The starting design was a nanobody (VHH) of 118 residues, set against a DUF3224 domain-containing protein from Hyphomicrobiales. Every structure and outcome here came from computational prediction, not from an assay.

Target sequence: MTLYRYHLEFDGKVSPQDDMGEQMGIEAEAKVGPGFDAAIGAEGTTAKFACLVMNDMDGSFTLQGEVTLAGGTLAVSTYRPSSLEESPDTTIQHGTAECRIDSGTGSFSGASGIVTFNFTVDEDARFTDLQTGLIFIG

Starting nanobody: QVQLQESGGGLVQAGGSLRLSCAGSGRTSSIIRWAWFRQAPGKEREFVSSIMRFPRYTVYRDSVKGRFTIARDNAANAVYLQMNSLKPEDTAVYYCAALDSREKKLYWGQGTQVTVSS

Predicted structure:
């Protein structure tokens, strides 16, 4: 059993994927800091995150996405609906999501675990996320 | 905890214009999406237009694109529907809806009648 850990700050954009605004796409990147395993990435390398978000009428959402790290990719999805929350800063929306790792490639073949999101979106579609992951192999 | 009140409906001749307003009261700071729906007699309620905040984005039913414009007040407690080039088929009760992200609840107004005569 191998365990990888990461915490990364992703920045990117949200875009509508349908006419009704029920589907949103996110594409974001993070710079890897010092001290992570080579499978996560060397300091200064770029990690990527992309997903499709499905919004519900009750303000909840689900997410299916992919994290790209130096050693490979992780497919992730919400295992329960997540929600947006009111922000004390009225110029942004914030929220959280909890995703399971569904599968992985390369160094992450056979991966399981959890990725958590703590994020904001503004009116200009800027997305920021304090993302953490626990990745179990074997 | 959110109450919505529509106004601006009435009788208008075909080709005319109306501006609907929807004022929110109570706890409105967490409303993330406003929408207009309409219902003609004997028909199902149908989507007309929506506006969301994060990101800023508007959506229109195809049959009203170019004629109707949804907008938010700068104070963010109200939404408007400017309806131009009205047709008899636009006759309906128009409903405002608001999605509150904190309460995780969709709120509805009572409706305002729009009647377009030929």
């Amino acid at each position: 059993m191998t365990l990888y850990r990461y915490h990364l700050e992703f920045d990117g954009k949200v875009s509508p994927q349908d006419d009704m605004g029920e589907q949103m796409g996110i594409e974001a990147e993070a710079k890897v800091g010092p001290g992570f395993d080579a499978a996560i990435g060397a300091e200064g390398t770029t990690a990527k995150f992309a997903c499709l978000v499905m919004n519900d009428m009750d303000g909840s959402f689900t997410l299916q996405g992919e994290v790209t790290l130096a050693g490979g990719t992780l497919a992730v999805s919400t295992y329960r609906p997540s929600s947006l929350e009111e922000s004390p800063d009225t110029t942004i929306q914030h929220g959280t999501a909890e995703c399971r790792i569904d599968s992985g490639t390369g160094s992450f073949s056979g991966a399981s675990g959890i990725v958590t999101f703590n994020f904001t979106v503004d009116e200009d579609a800027r997305f920021t996320d304090l993302q953490t992951g626990l990745i179990f192999i074997g | 905890q959110v109450q919505l009140q529509e106004s601006g409906g009435g009788l208008v001749q075909a080709g005319g214009s109306l501006r609907l307003s929807c004022a929110g009261s109570g706890r409105t700071s967490s409303i993330i999406r406003w929408a207009w729906f309409r219902q003609a007699p004997g028909k199902e309620r149908e989507f007309v237009s929506s506006i969301m905040r994060f990101p800023r984005y508007t959506v229109y039913r195809d049959s009203v694109k170019g004629r109707f414009t949804i907008a938010r007040d700068n104070a963010a407690n109200a939404v408007y529907l400017q309806m131009n080039s009205l047709k008899p088929e636009d006759t309906a009760v128009y409903y405002c809806a608001a999605l509150d992200s904190r309460e995780k609840k969709l709120y509805w107004g009572q409706g305002t009648q729009v009647t377009v005569s030929s």

Residues are numbered sequentially along each chain, not by an antibody scheme. Most of the starting contacts came from the binder's CDR2. Phe54 lay against target Thr91 to Gln93 and Val121 to Glu123, and Pro55 met target Val14 and Ala125. Flanking them, Arg53 and Arg56 formed salt bridges with target Glu123, and Arg56 also with Asp124. Binder Phe47 and Val59 touched target Met20, while Leu99, Lys104 and Leu106 of CDR3 shared the target's Met57 to Gly59 stretch. Each round tested a change against the parent sequence, meaning the best design up to that point.

In round 1, variant F54Y behaved in the prediction as a poorer binder than the parent sequence. Phe54 had rested between the target segments around Ile92 and Val121, but with tyrosine the nanobody could not be placed reliably, leaving no new contacts to inspect. Tyrosine adds only a hydroxyl, so the site may have lacked room or a hydrogen-bond partner at the tip of the ring. Phenylalanine stayed.

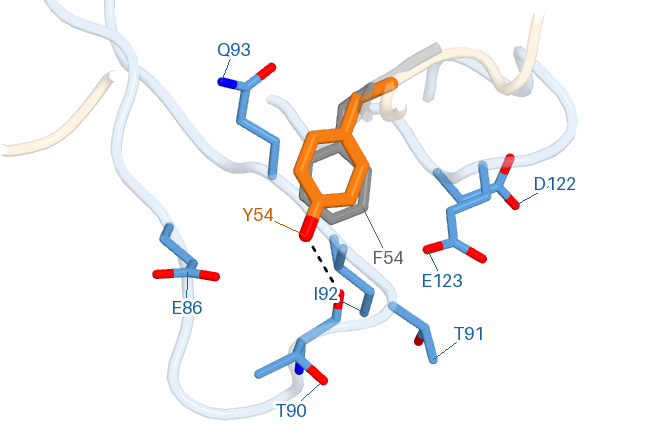
F54Y near target Thr90 to Gln93, Asp122 and Glu123, with the old side chain gray, the new one orange and target residues blue. Only one of the repeated predictions is pictured each time, with dashes for its possible hydrogen bonds; the description keeps to bonds found in a majority of the models.

Computationally, the binder carrying R56N in round 2 bound comparably to the parent sequence. Asparagine gave up the salt bridges to target Glu123 and Asp124, yet still lay against Glu123 and kept the backbone-to-backbone hydrogen bond with it. Elsewhere, binder Ala35 and Met52 replaced Phe47 against target Met20, Met52 left target Met24, and Pro55 reached target Pro16. The surviving backbone bond and this repacking may have offset the lost charge. The change was not kept.

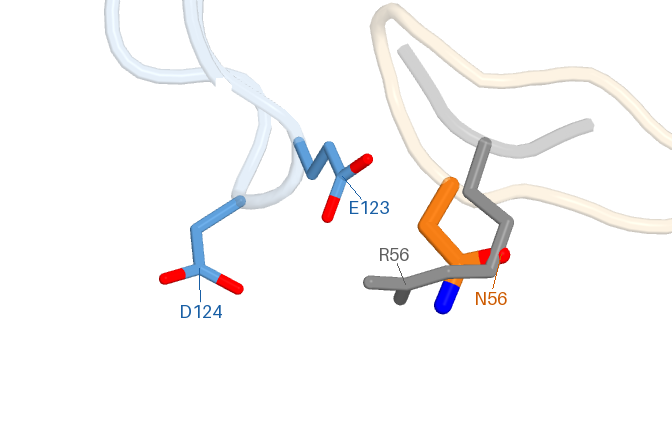
R56N beside target Glu123 and Asp124.

Following L106F in round 3, predicted affinity was maintained at the level of the parent sequence. This CDR3 residue leaned on target Met57 as either leucine or phenylalanine. Both offer a nonpolar surface suited to methionine, and the larger ring found no further partner. Leucine remained.

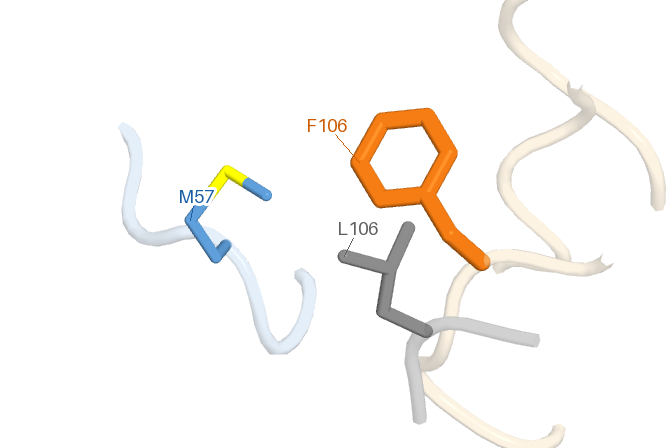
L106F beside target Met57.

The change in round 4, I32V, left the modelled complex about as stable as before. Ile32 in CDR1 only grazed target Leu84 and Gln93, and valine, one carbon smaller, grazed Gln93 alone. So marginal a contact probably had little to lose from trimming, and the parent sequence stood.

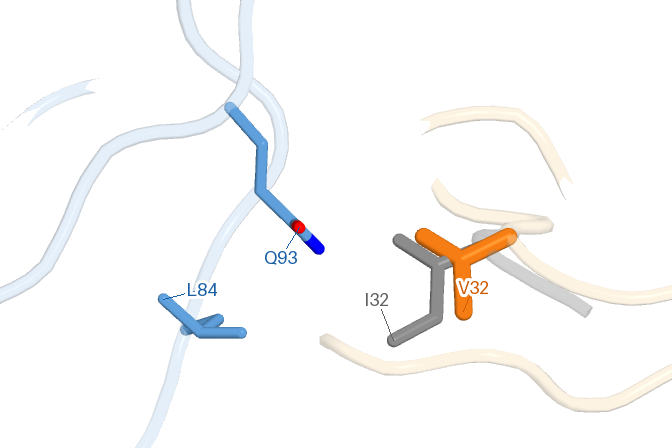
I32V with target Leu84 and Gln93.

Under S101L, in round 5, interaction with the target was predicted to be favored over that of the parent sequence. The small serine in CDR3 had scarcely reached target Leu84, Glu85 and Glu86, whereas leucine settled against Leu84 and Gln93. Binder Arg27 also gained a salt bridge to target Glu86, and Pro55 a contact with target Pro16. The likely explanation was that a longer, nonpolar side chain filled space beside the target's leucine that serine had left open. S101L entered the parent sequence.

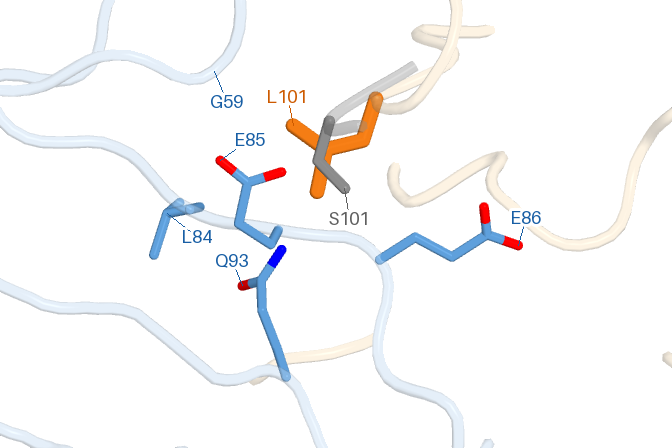
S101L among target Gly59, Leu84, Glu85, Glu86 and Gln93.

In round 6, variant R33V behaved as a greatly improved binder in the prediction. Arg33 of CDR1 had hydrogen-bonded to the backbone of target Met20 and Gly21, and valine exchanged those bonds for nonpolar contact with Met20. Binder Met52 now also lay against Met20 and Gly21, and Arg53 sat closer against target Glu123, while Ser30 lost its contact with target Glu86.

A hydrogen bond at an interface does not always repay the cost of taking a charged, flexible side chain out of water. Here, compact valine plausibly suited the target's methionine better and made room for its neighbors to close in. R33V was carried forward with S101L.

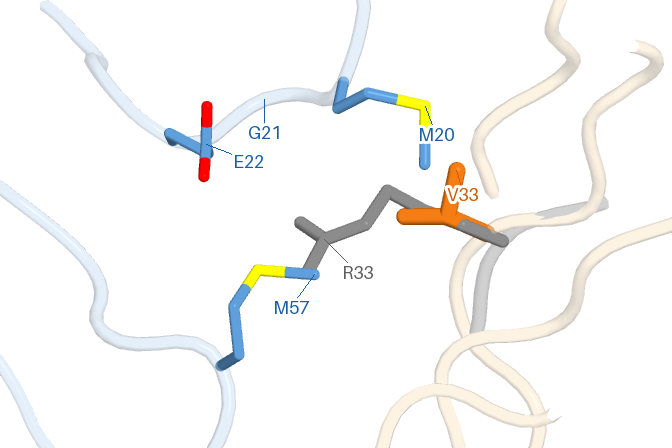
R33V with target Met20, Gly21, Glu22 and Met57.

The binder carrying F54N, in round 7, was computed to bind far less favorably than the parent sequence. Phenylalanine had spanned target Thr91 to Gln93 and Val121 to Glu123, and the asparagine variant had no dependable position on the target. A short polar amide presumably could not replace the broad nonpolar face of the ring. The change was dropped.

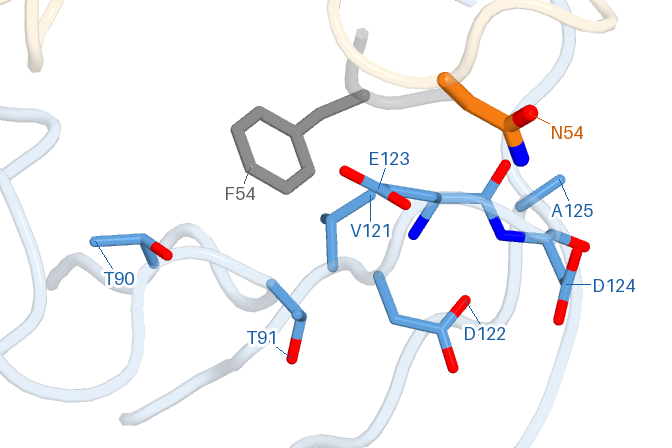
F54N, with the variant laid onto the earlier design's pose, near target Thr90, Thr91 and Val121 to Ala125.

Round 8 repeated L106F, and predicted affinity held steady relative to the parent sequence, which now carried R33V+S101L. This time the ring reached target Met20 as well as Met57, and binder Arg72 gained a salt bridge to target Glu123. The added contacts brought no clear benefit, for reasons the structure did not reveal. Leu106 was retained.

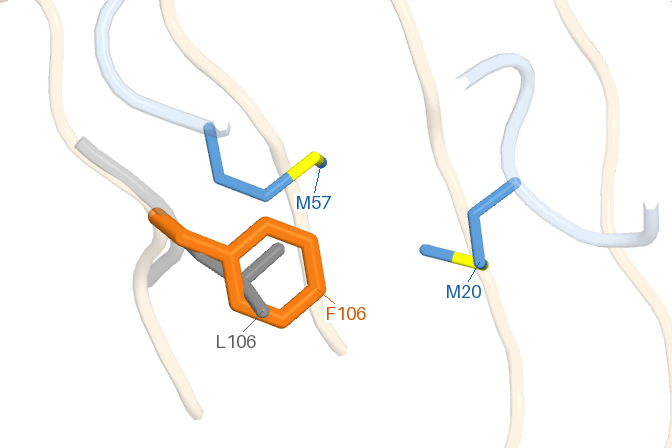
L106F with target Met20 and Met57.

The outcome of L99M in round 9 was a complex of essentially unchanged predicted stability. In the parent sequence, Leu99 of CDR3 rested on target Met57, and methionine did the same. One nonpolar side chain had replaced another of similar size against the same partner, which probably explained the tie. The change was not adopted.

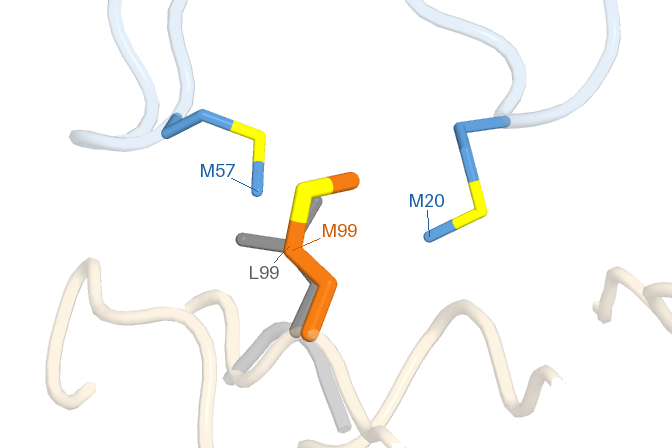
L99M near target Met20 and Met57.

Under R56N, tried again in round 10, the modelled interaction was disfavored relative to the parent sequence. As before, asparagine kept the backbone hydrogen bond and contact with target Glu123 but lost the salt bridges to Glu123 and Asp124. This time CDR3 contacts went too: Leu101 left target Glu85, Arg102 lost its salt bridge to target Glu86, and Leu106 left target Met57, which binder Lys104 now touched.

Since the local loss matched that of round 2, the different outcome may have come from these more distant shifts. A change tolerated in one sequence can be costly in a close relative. Arg56 stayed.

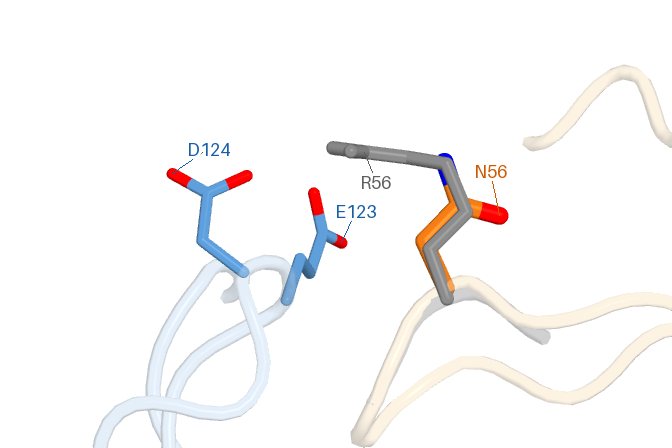
R56N next to target Glu123 and Asp124.

In round 11, variant P55I behaved as a severely compromised binder in the prediction. Pro55 had nestled against target Pro16, Met24 and Ala125, and with isoleucine no trustworthy arrangement of the complex emerged. Isoleucine is also nonpolar, so shape was the likelier problem. Proline's compact ring restricts the backbone and may have held the CDR2 turn that presented Phe54 and Arg56. The change was discarded.

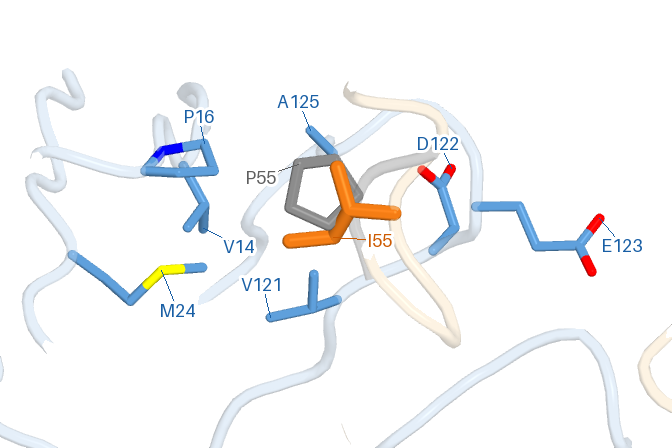
P55I among target Val14, Pro16, Met24, Val121 to Glu123 and Ala125.

Computationally, the binder carrying L99F in round 12 bound more favorably than the parent sequence. Phenylalanine kept the contact with target Met57 and extended it to Asp58. Because methionine had made no difference at this position, the gain probably came from the wider, flat ring covering more of that target loop. L99F joined R33V+S101L in the parent sequence.

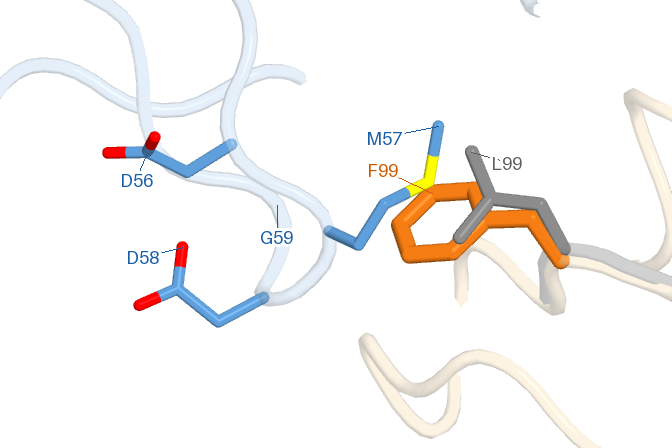
L99F beside target Asp56, Met57, Asp58 and Gly59.

Following P55L in round 13, predicted affinity fell sharply from that of the parent sequence. Proline had touched target Pro16 and Ala125, while the placement of the leucine variant was too uncertain to interpret. Leucine branches farther from the backbone than isoleucine, yet it too failed badly, which suggested a need for proline's small size, its rigidity or both. Pro55 was kept.

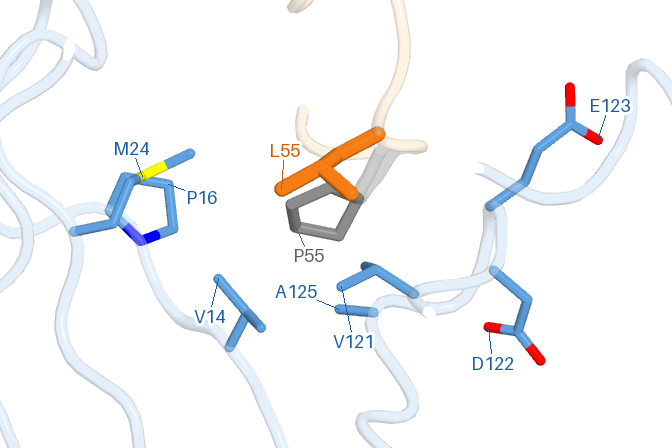
P55L among target Val14, Pro16, Met24, Val121 to Glu123 and Ala125.

The change in round 14, L101S, strongly destabilized the modelled complex. Leu101 had by now lain against target Leu84, Glu85, Glu86 and Gln93, and the restored serine merely brushed Glu86. Binder Phe99 also lost target Asp58, and Lys104 lost its salt bridge to target Glu85. This reversal agreed with round 5 and suggested that leucine both covered its own patch and steadied the neighboring CDR3 residues. Leucine remained.

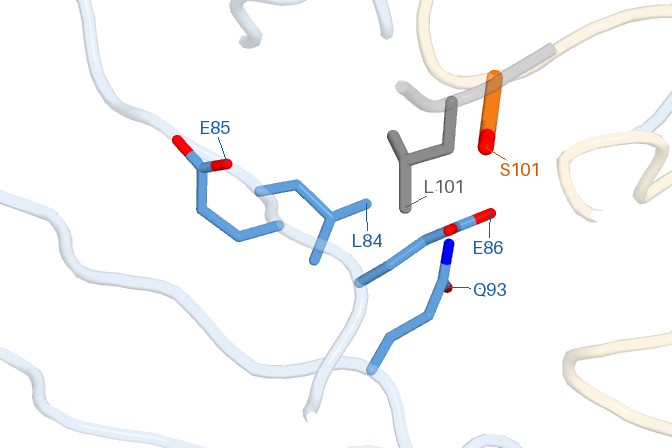
L101S with target Leu84, Glu85, Glu86 and Gln93.

Under F54S, in round 15, interaction with the target was predicted to be heavily disfavored compared with the parent sequence. Without the ring between the target segments around Ile92 and Val121, the nanobody again had no reliable placement. Small, polar serine probably left that site unfilled. Taken with tyrosine and asparagine, it pointed to a need for bulk without a polar tip, and the change was rejected.

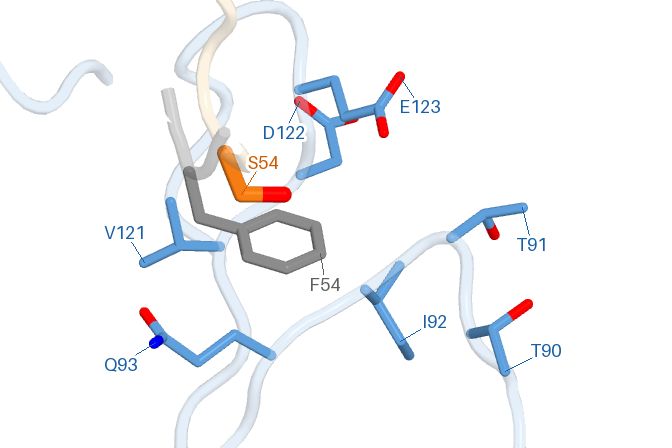
F54S, with the variant laid onto the earlier design's pose, near target Thr90 to Gln93 and Val121 to Glu123.

The best design overall was R33V+L99F+S101L. It was predicted to bind far better than the starting nanobody, and its interface was modelled with confidence.

Final sequence: QVQLQESGGGLVQAGGSLRLSCAGSGRTSSIIVWAWFRQAPGKEREFVSSIMRFPRYTVYRDSVKGRFTIARDNAANAVYLQMNSLKPEDTAVYYCAAFDLREKKLYWGQGTQVTVSS

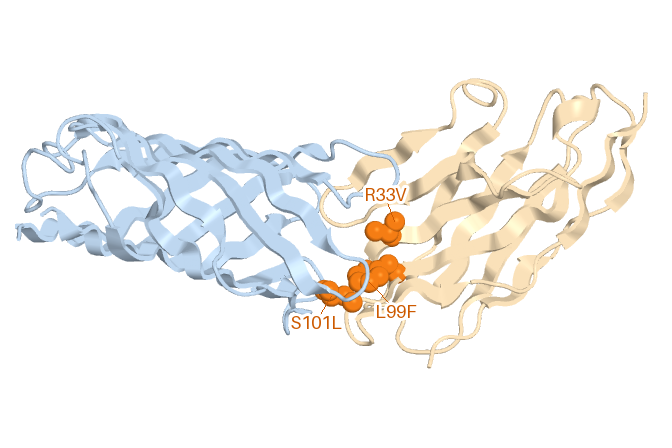
The whole final complex, with the target pale blue, the binder pale orange and the side chains changed by R33V+L99F+S101L as orange spheres.

The predictions favored a binder anchored through CDR2, with Phe54 against the target segments around Ile92 and Val121, and Pro55 against target Pro16 and Ala125. Beside them, binder Arg53 and Arg56 complemented the acidic patch of target Glu123 and Asp124. Arginine was the safer choice at position 56, although its loss mattered in only one of two backgrounds, and position 53 was never varied.

The predicted gains came from nonpolar side chains of suitable size: a compact valine at binder position 33 against target Met20, an aromatic ring at 99 over target Met57 and Asp58, and a leucine at 101 against target Leu84 to Glu86 and Gln93. Conservative changes at binder positions 32 and 106 made little difference. The predictions argued against polar or polar-tipped residues at 54, branched aliphatic replacements for Pro55, a long, charged arginine at 33 and a small, polar serine at 101.